Mutational analysis of a nanobody against an SRPBCC domain-containing protein

Target, an SRPBCC domain-containing protein from Micrococcaceae (possibly a single domain of it): MTDMPLFSHAPQDKPETDAQQPNTLVRVEAIVPVDILNACEGLVDYTDLWWPRNQRLSTDPEAQLVWDENSLFEIDEQGNVYLWGHNHGSEPPLKISILLENEAFPQHIATFTFTPHGAQSTRVDIRAEAPRPNHRITSSIWRDVLQSYSTFMGNRERAQRT

Starting nanobody, numbered sequentially along the chain: QVQLQESGGGLVQAGGSLRLSCAASGSISSISIIGWYRQAPGKLRELVAAILGRRKIRYADSVKGRFTISRDNAKNTVYLQMNSLKAEDTAVYYCNALNFTIYYEEDYWGQGTQVTVSS

In silico complex, binder last:
């Protein structure tokens, strides 16, 4: 089942046929061609290089997105700071979990887990959930996040060979 | 509670150099953002240079290649080395430390130090 478009208010699940989970959970996964340590590093140390620009809080193309182990924030050229969220029980290099608290992601919990997939590859799972039952999460947003990350990790691995 | 004290400002000829220091009364090793802002008369305060998280650094375009920010965690001090100074660098320079906790933001400012660059 795909999440609804952002501007669409398609109905909730059919009431009489579903003991339905809230539409507040998205799971997406990909395999990246690096080990767990490098997969985690790519997520937390290079966040600015891959997080989709159209999902950022600042409109400044020079703004930087930074994970400082406790917080995720942006800072623009003028020094304005945009707090995205806080660490929410991360256990690097196996798990990075962030409570996002901003206009784009009100009270979302995004959890990235890294599982070995052979000696040179890692399965990366994103589980995104909202703590409130009525909040909707769009899977296209998190698919784009994972796709951008995966593309970055693939390009980085190729650049490091030779 | 962290207190910040700037020093090293003064009058200097264009093309000259100054080094600003910001001494903190507590540890700065885990601060989310620490750095320097400046404000010239009649203008808004603007970012000059900041250390973001552990080691990422941001400079304003107007100072790139001329200014260098650094941090000495053992001395709880942040430095701004300013080379090739121009008249447009004349301003009050403020040290700032911003830390995010899950309960509140801690935003500390120094008193400021005047830098005047004469032509």
């Amino acid at each position: 089942m795909t999440d609804m478009p952002l501007f669409s208010h398609a109905p909730q699940d059919k009431p009489e046929t579903d003991a339905q989970q809230p539409n507040t959970l998205v799971r997406v996964e990909a395999i990246v061609p690096v080990d767990i340590l490098n997969a985690c590093e790519g997520l937390v140390d290079y966040t600015d290089l891959w997080w989709p620009r159209n999902q950022r809080l600042s409109t400044d193309p020079e703004a930087q997105l930074v994970w400082d182990e406790n917080s995720l924030f942006e800072i623009d050229e003028q020094g304005n700071v945009y707090l995205w969220g806080h660490n929410h029980g991360s256990e690097p290099p196996l798990k990075i979990s962030i409570l996002l608290e901003n206009e784009a992601f009100p009270q979302h919990i995004a959890t990235f887990t890294f599982t070995p997939h052979g000696a040179q590859s890692t399965r990366v799972d994103i589980r995104a959930e909202a703590p409130r039952p009525n909040h909707r999460i769009t899977s296209s947003i998190w698919r784009d996040v994972l796709q951008s990350y995966s593309t970055f990790m693939g390009n980085r691995e190729r650049a490091q060979r030779t | 509670q962290v207190q910040l004290q700037e020093s090293g400002g003064g009058l200097v000829q264009a093309g000259g150099s100054l080094r600003l220091s910001c001494a903190a009364s507590g540890s700065i090793s885990s601060i989310s953002i620490i750095g320097w802002y400046r404000q010239a008369p009649g203008k808004l305060r603007e970012l000059v240079a900041a250390i973001l998280g552990r080691r990422k650094i941001r400079y304003a375009d107007s100072v790139k290649g001329r200014f260098t920010i650094s941090r000495d965690n053992a001395k709880n001090t942040v430095y701004l080395q300013m080379n090739s100074l121009k008249a447009e660098d004349t301003a009050v320079y403020y040290c700032n430390a911003l830390n995010f906790t899950i309960y509140y933001e801690e935003d500390y400012w120094g008193q400021g130090t005047q830098v005047t660059v004469s032509s």

All structures and outcomes below reflect how a computational model saw the interface, and none was measured in a laboratory.

1. R58M changed a CDR2 arginine that hydrogen-bonded to target Q64 and the backbone of E62 and D76, and lay against E77. The mutant was predicted to bind better and became the baseline. M58 gave up those hydrogen bonds and rested on target Q64, I75 and D76. A flexible, nonpolar side chain probably suited the surface around I75 and cost less to shield from water than a charged one.

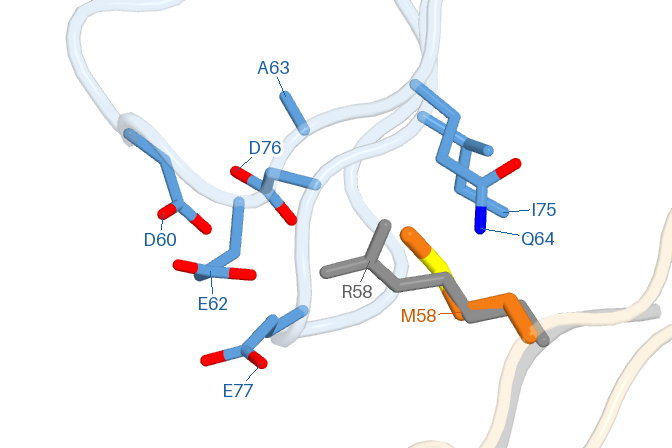
R58M near target E62, Q64, I75, D76 and E77, with the old side chain in gray, the new one in orange and target residues in blue. These views use one predicted model apiece and draw its polar contacts as dashes; only those that persist from model to model count as bonds in the text.

2. L98Q+I102A altered CDR3, where L98 contacted target V81 and I102 contacted target H86. Predicted binding improved, and both mutations were carried forward. Each new side chain only grazed its former partner, while nanobody R55 gained a salt bridge to target D45. That bridge may have helped, but this mutant alone could not apportion the gain between the mutations.

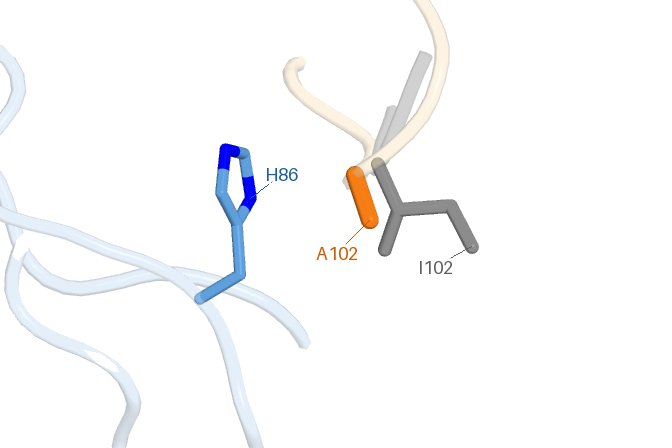
I102A beside target H86.

3. S32N+L52V combined changes in CDR1 and CDR2. S32 hydrogen-bonded to target D68 and touched F73, and L52 sat against target Q64, V66 and I75. The mutant was predicted to bind far worse and was discarded. N32 kept the bond to D68 but left F73, whereas V52 exchanged Q64 for F73. The larger asparagine or the shorter, branched valine may have fitted poorly, although these modest shifts did not fully explain so large a loss.

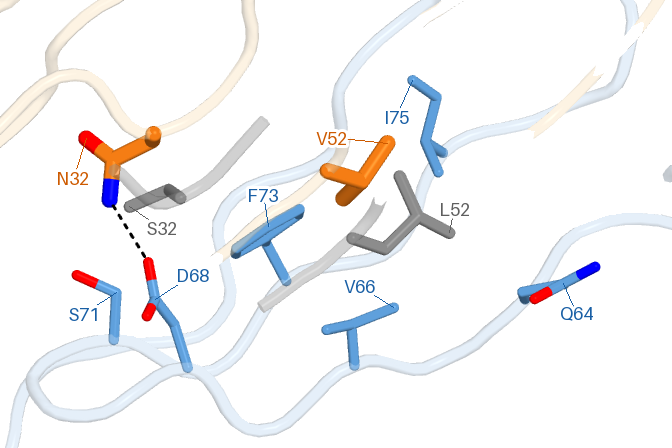
L52V and S32N with target Q64, V66, D68, S71, F73 and I75.

4. I33V+E105L shortened a CDR1 isoleucine that rested on target F73, I75 and V81, and replaced a CDR3 glutamate at the edge of target L83. Binding was predicted to be far worse, so the baseline stayed. The complex could not be modelled reliably, leaving the new contacts unknown. Thinner coverage of the hydrophobic patch was a plausible cause, but so was losing the charge at position 105.

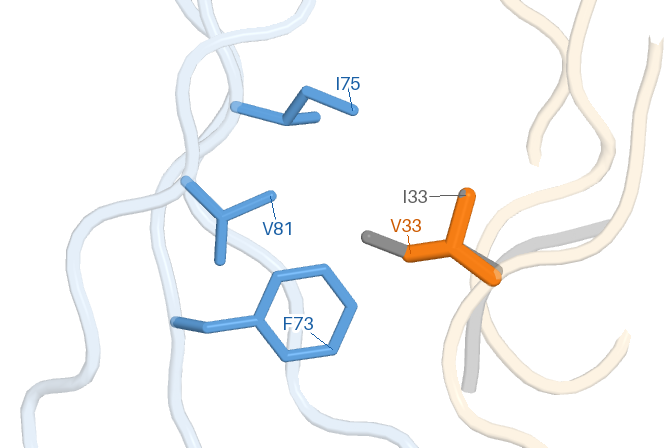
I33V at target F73, I75 and V81.

5. S32Q lengthened the serine that contacted target D68 and F73. This single mutation was predicted to weaken binding and was dropped. Q32 hydrogen-bonded to target S71 instead and lost both original contacts. Together with the asparagine mutant, this suggested that the site favored a small polar side chain.

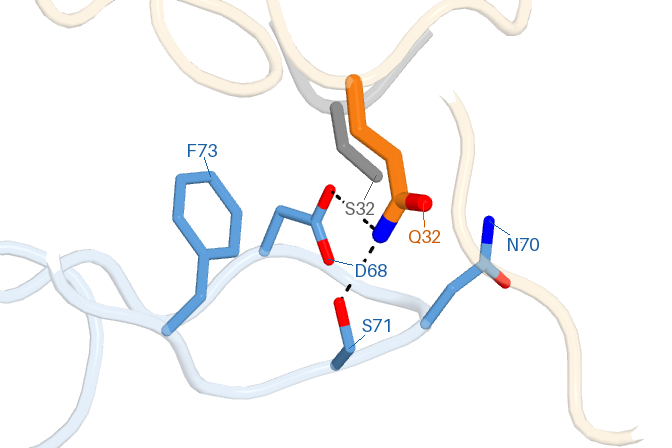
S32Q among target D68, N70, S71 and F73.

6. A102I restored the original isoleucine where the baseline's alanine only brushed target H86. Predicted binding was essentially unchanged, and alanine was retained. I102 lay against H86 again, to no evident benefit. Because this reversal was neutral, L98Q was the likelier source of the gain in mutant 2.

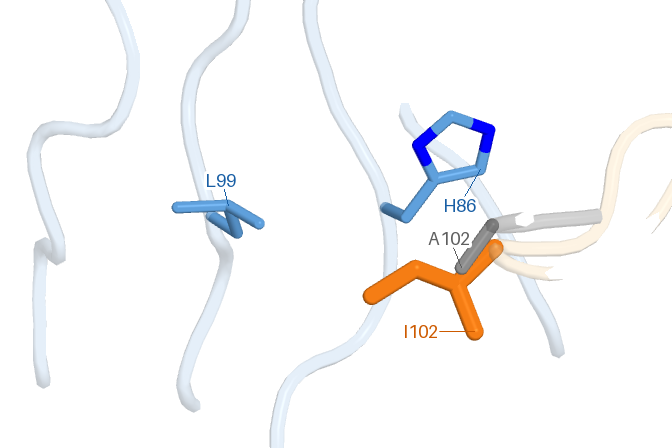
A102I near target H86 and L99.

7. K56T replaced a CDR2 lysine in marginal contact with target D45, Q64 and V66. The mutant was predicted to bind about as well as the baseline and was not adopted. T56 settled on target V66 and nanobody R55 gained a salt bridge to target E41, but framework Y37 lost its hydrogen bond to the backbone of target G79. These changes may have offset one another.

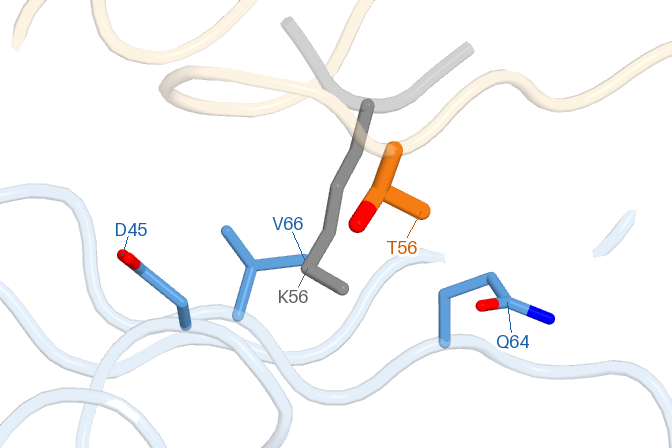
K56T with target D45, Q64 and V66.

8. I31M+T101S changed a CDR1 residue with no consistent target contact and a CDR3 residue whose backbone hydrogen-bonded to target H86. The pair was predicted to bind better and formed the new baseline. M31 also made no consistent contact, and S101 kept the backbone bond, so the contacts did not explain the gain. An effect on loop shape was possible, since both mutations removed a β-branched side chain, but neither was tested alone.

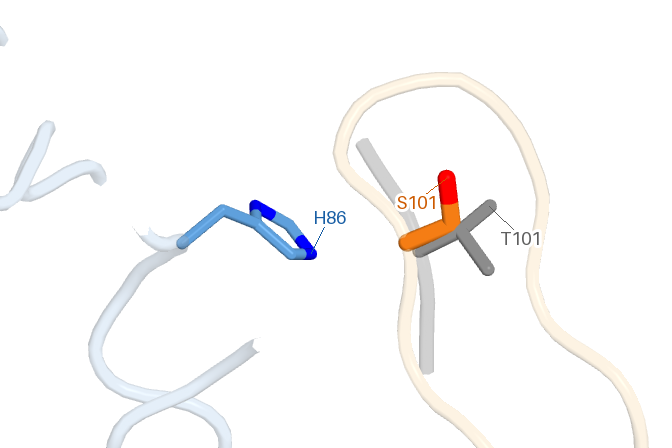
T101S beside target H86.

9. I57L+A102I involved a CDR2 isoleucine without a stable target contact and the alanine that now rested on target H86. No appreciable change in binding was predicted, and neither mutation was kept. L57 remained unengaged and I102 contacted H86 as alanine had. The extra bulk at position 102 apparently added little.

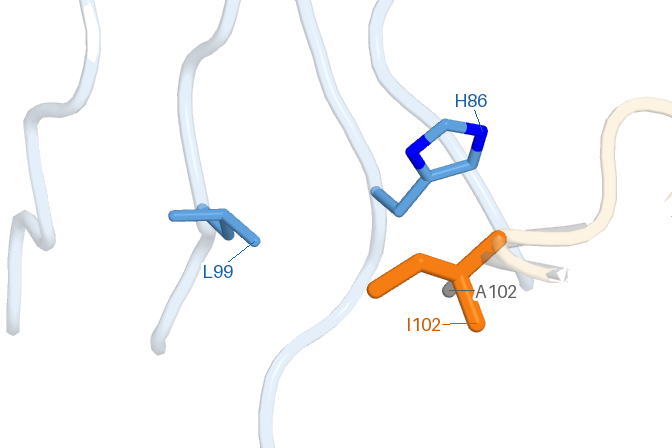
A102I alongside target H86 and L99.

10. R54K+I57L exchanged a CDR2 arginine, salt-bridged to target D45, along with the noncontacting I57. Predicted binding stayed level, leaving the baseline in place. K54 lay against target E69 and formed a salt bridge with it, while L57 again found no partner. On this acidic surface, one charge pair seemed able to stand in for another.

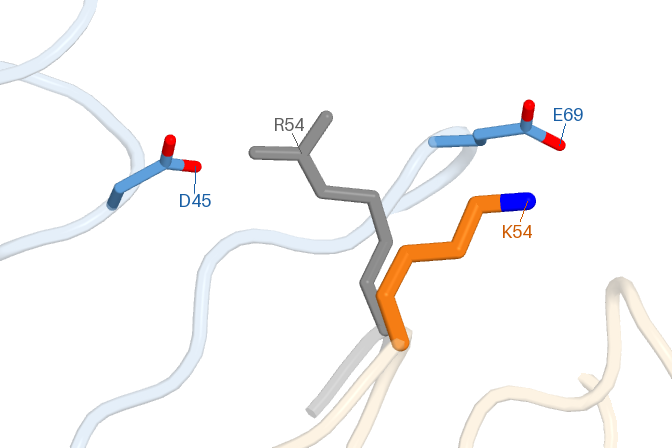
R54K with target D45 and E69.

11. S32E+K56A replaced the serine at target D68 and F73 and the lysine that now hydrogen-bonded to the backbone of target L65. The mutant was predicted to bind worse and was set aside. E32 hydrogen-bonded to target S71 and contacted N70 and F73, but pressed a negative charge against D68. A56 only skimmed target Q64. Elsewhere in the nanobody, R55 met target D45, the I57 backbone bonded to target Q64, and F100 left target S71 while taking over the backbone bond to H86 from S101. Repulsion and added bulk at position 32 were likely contributors, though K56A could not be excluded.

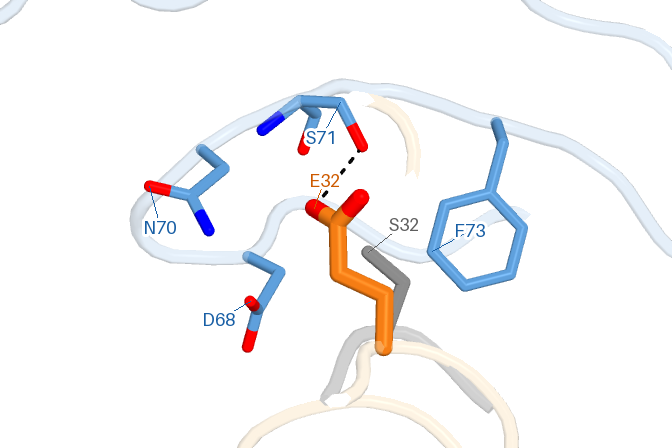
S32E among target D68, N70, S71 and F73.

12. A102I was tested alone on the current baseline, in which alanine contacted target H86. The prediction was for similar binding, and alanine stayed. I102 maintained that contact, while nanobody S101 lost its backbone hydrogen bond to H86. That bond therefore appeared not to be essential.

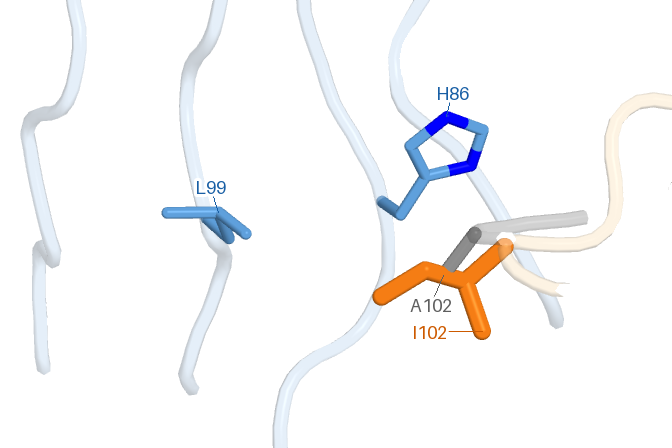
A102I next to target H86 and L99.

13. F100P+S101E altered the CDR3 phenylalanine that covered target S71, F73, V81 and L83, and the serine whose backbone bonded to target H86. Far weaker binding was predicted, and the mutant was abandoned. No dependable binding arrangement emerged. Proline would remove the aromatic ring and constrain the loop, while glutamate would add negative charge near an acidic surface. Either or both could have been responsible.

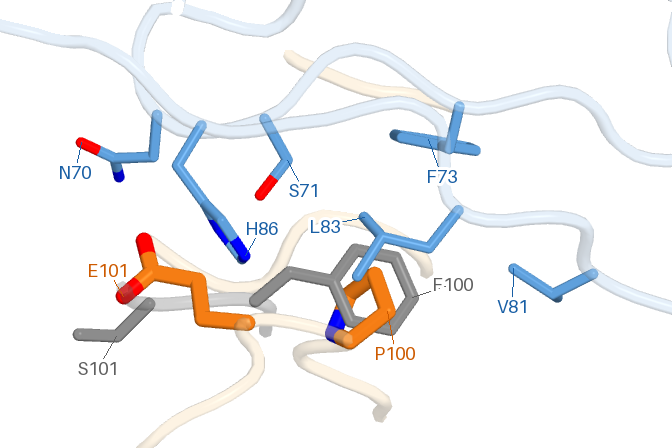
F100P and S101E with target S71, F73, V81, L83 and H86.

14. S32N+A102R enlarged both the serine at target D68 and F73 and the alanine at target H86. This mutant was predicted to bind worse and was not retained. N32 preserved both contacts and R102 reached target H86 and L99, but nanobody R54 lost its salt bridge to target D45. The result fitted a preference for serine at position 32 even when the bond to D68 survived, although the arginine's effect was not isolated.

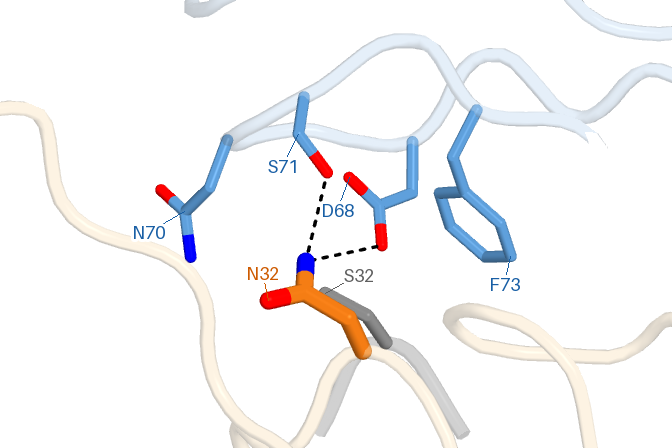
S32N near target D68, N70, S71 and F73.

15. R54K+A102I changed the arginine paired with target D45 and the alanine against target H86. Binding was predicted to be comparable, and the baseline was kept. I102 contacted H86, but K54 had no persistent partner this time. A salt bridge from position 54 thus seemed to contribute little.

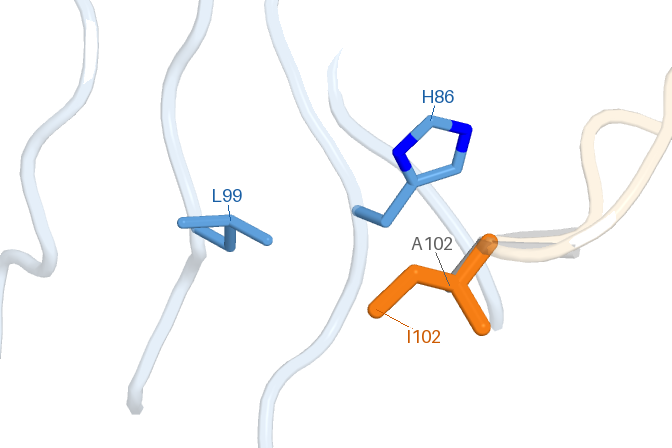
A102I at target H86 and L99.

16. L52M+F100M substituted the leucine on target Q64, V66 and I75 and the phenylalanine on target S71, F73, V81 and L83. Predicted binding declined, and neither mutation was carried forward. M52 traded Q64 for F73, and M100 held F73 and V81 but lost S71 and L83. Nanobody I33 gained contact with target I75, while S101 lost its backbone bond to H86. Methionine probably covered the patch less fully than the aromatic ring, though L52M may also have contributed.

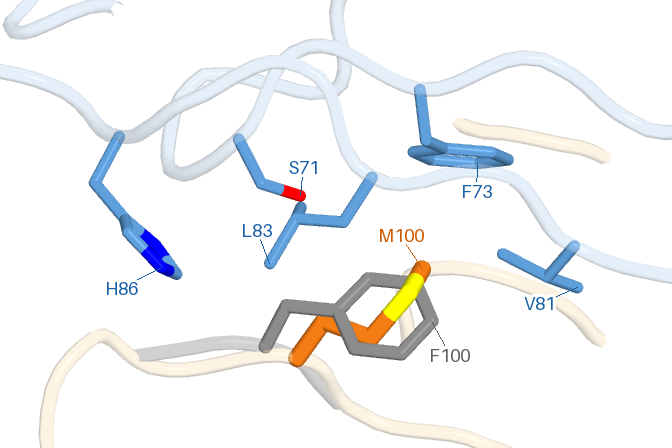
F100M with target S71, F73, V81, L83 and H86.

The best design overall was mutant 8, which carried I31M+R58M+L98Q+T101S+I102A. It was predicted to bind far better than the starting nanobody, with moderate confidence in the modelled interface.

Final nanobody: QVQLQESGGGLVQAGGSLRLSCAASGSISSMSIIGWYRQAPGKLRELVAAILGRRKIMYADSVKGRFTISRDNAKNTVYLQMNSLKAEDTAVYYCNAQNFSAYYEEDYWGQGTQVTVSS

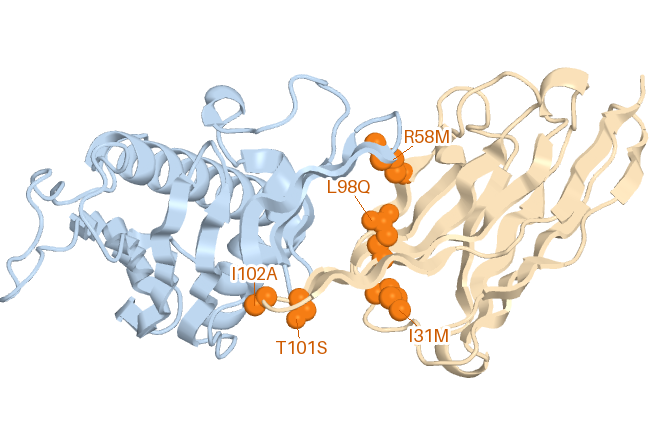
The whole final complex, with the target in pale blue, the nanobody in pale orange and side chains that differ from the start as orange spheres.

Overall, the predictions favored nonpolar coverage of the target's strands around V66, F73, I75, V81 and L83. The nanobody supplied this through aromatic F100, aliphatic I33 and L52, and methionine in preference to arginine at position 58. Mutants altering 33, 52 or 100 all fared worse, although each carried a second mutation. Position 32 favored a small serine bonded to target D68, and framework Y37 and L47 rested on target G79. Glutamine appeared preferable to leucine at 98, whereas 54, 56, 57 and 102 tolerated the conservative or smaller replacements tried without S32 changes, and gained nothing from them. The predictions argued against larger or acidic residues at 32, against removing the ring at 100, and against assuming that an added hydrogen bond or salt bridge would improve binding.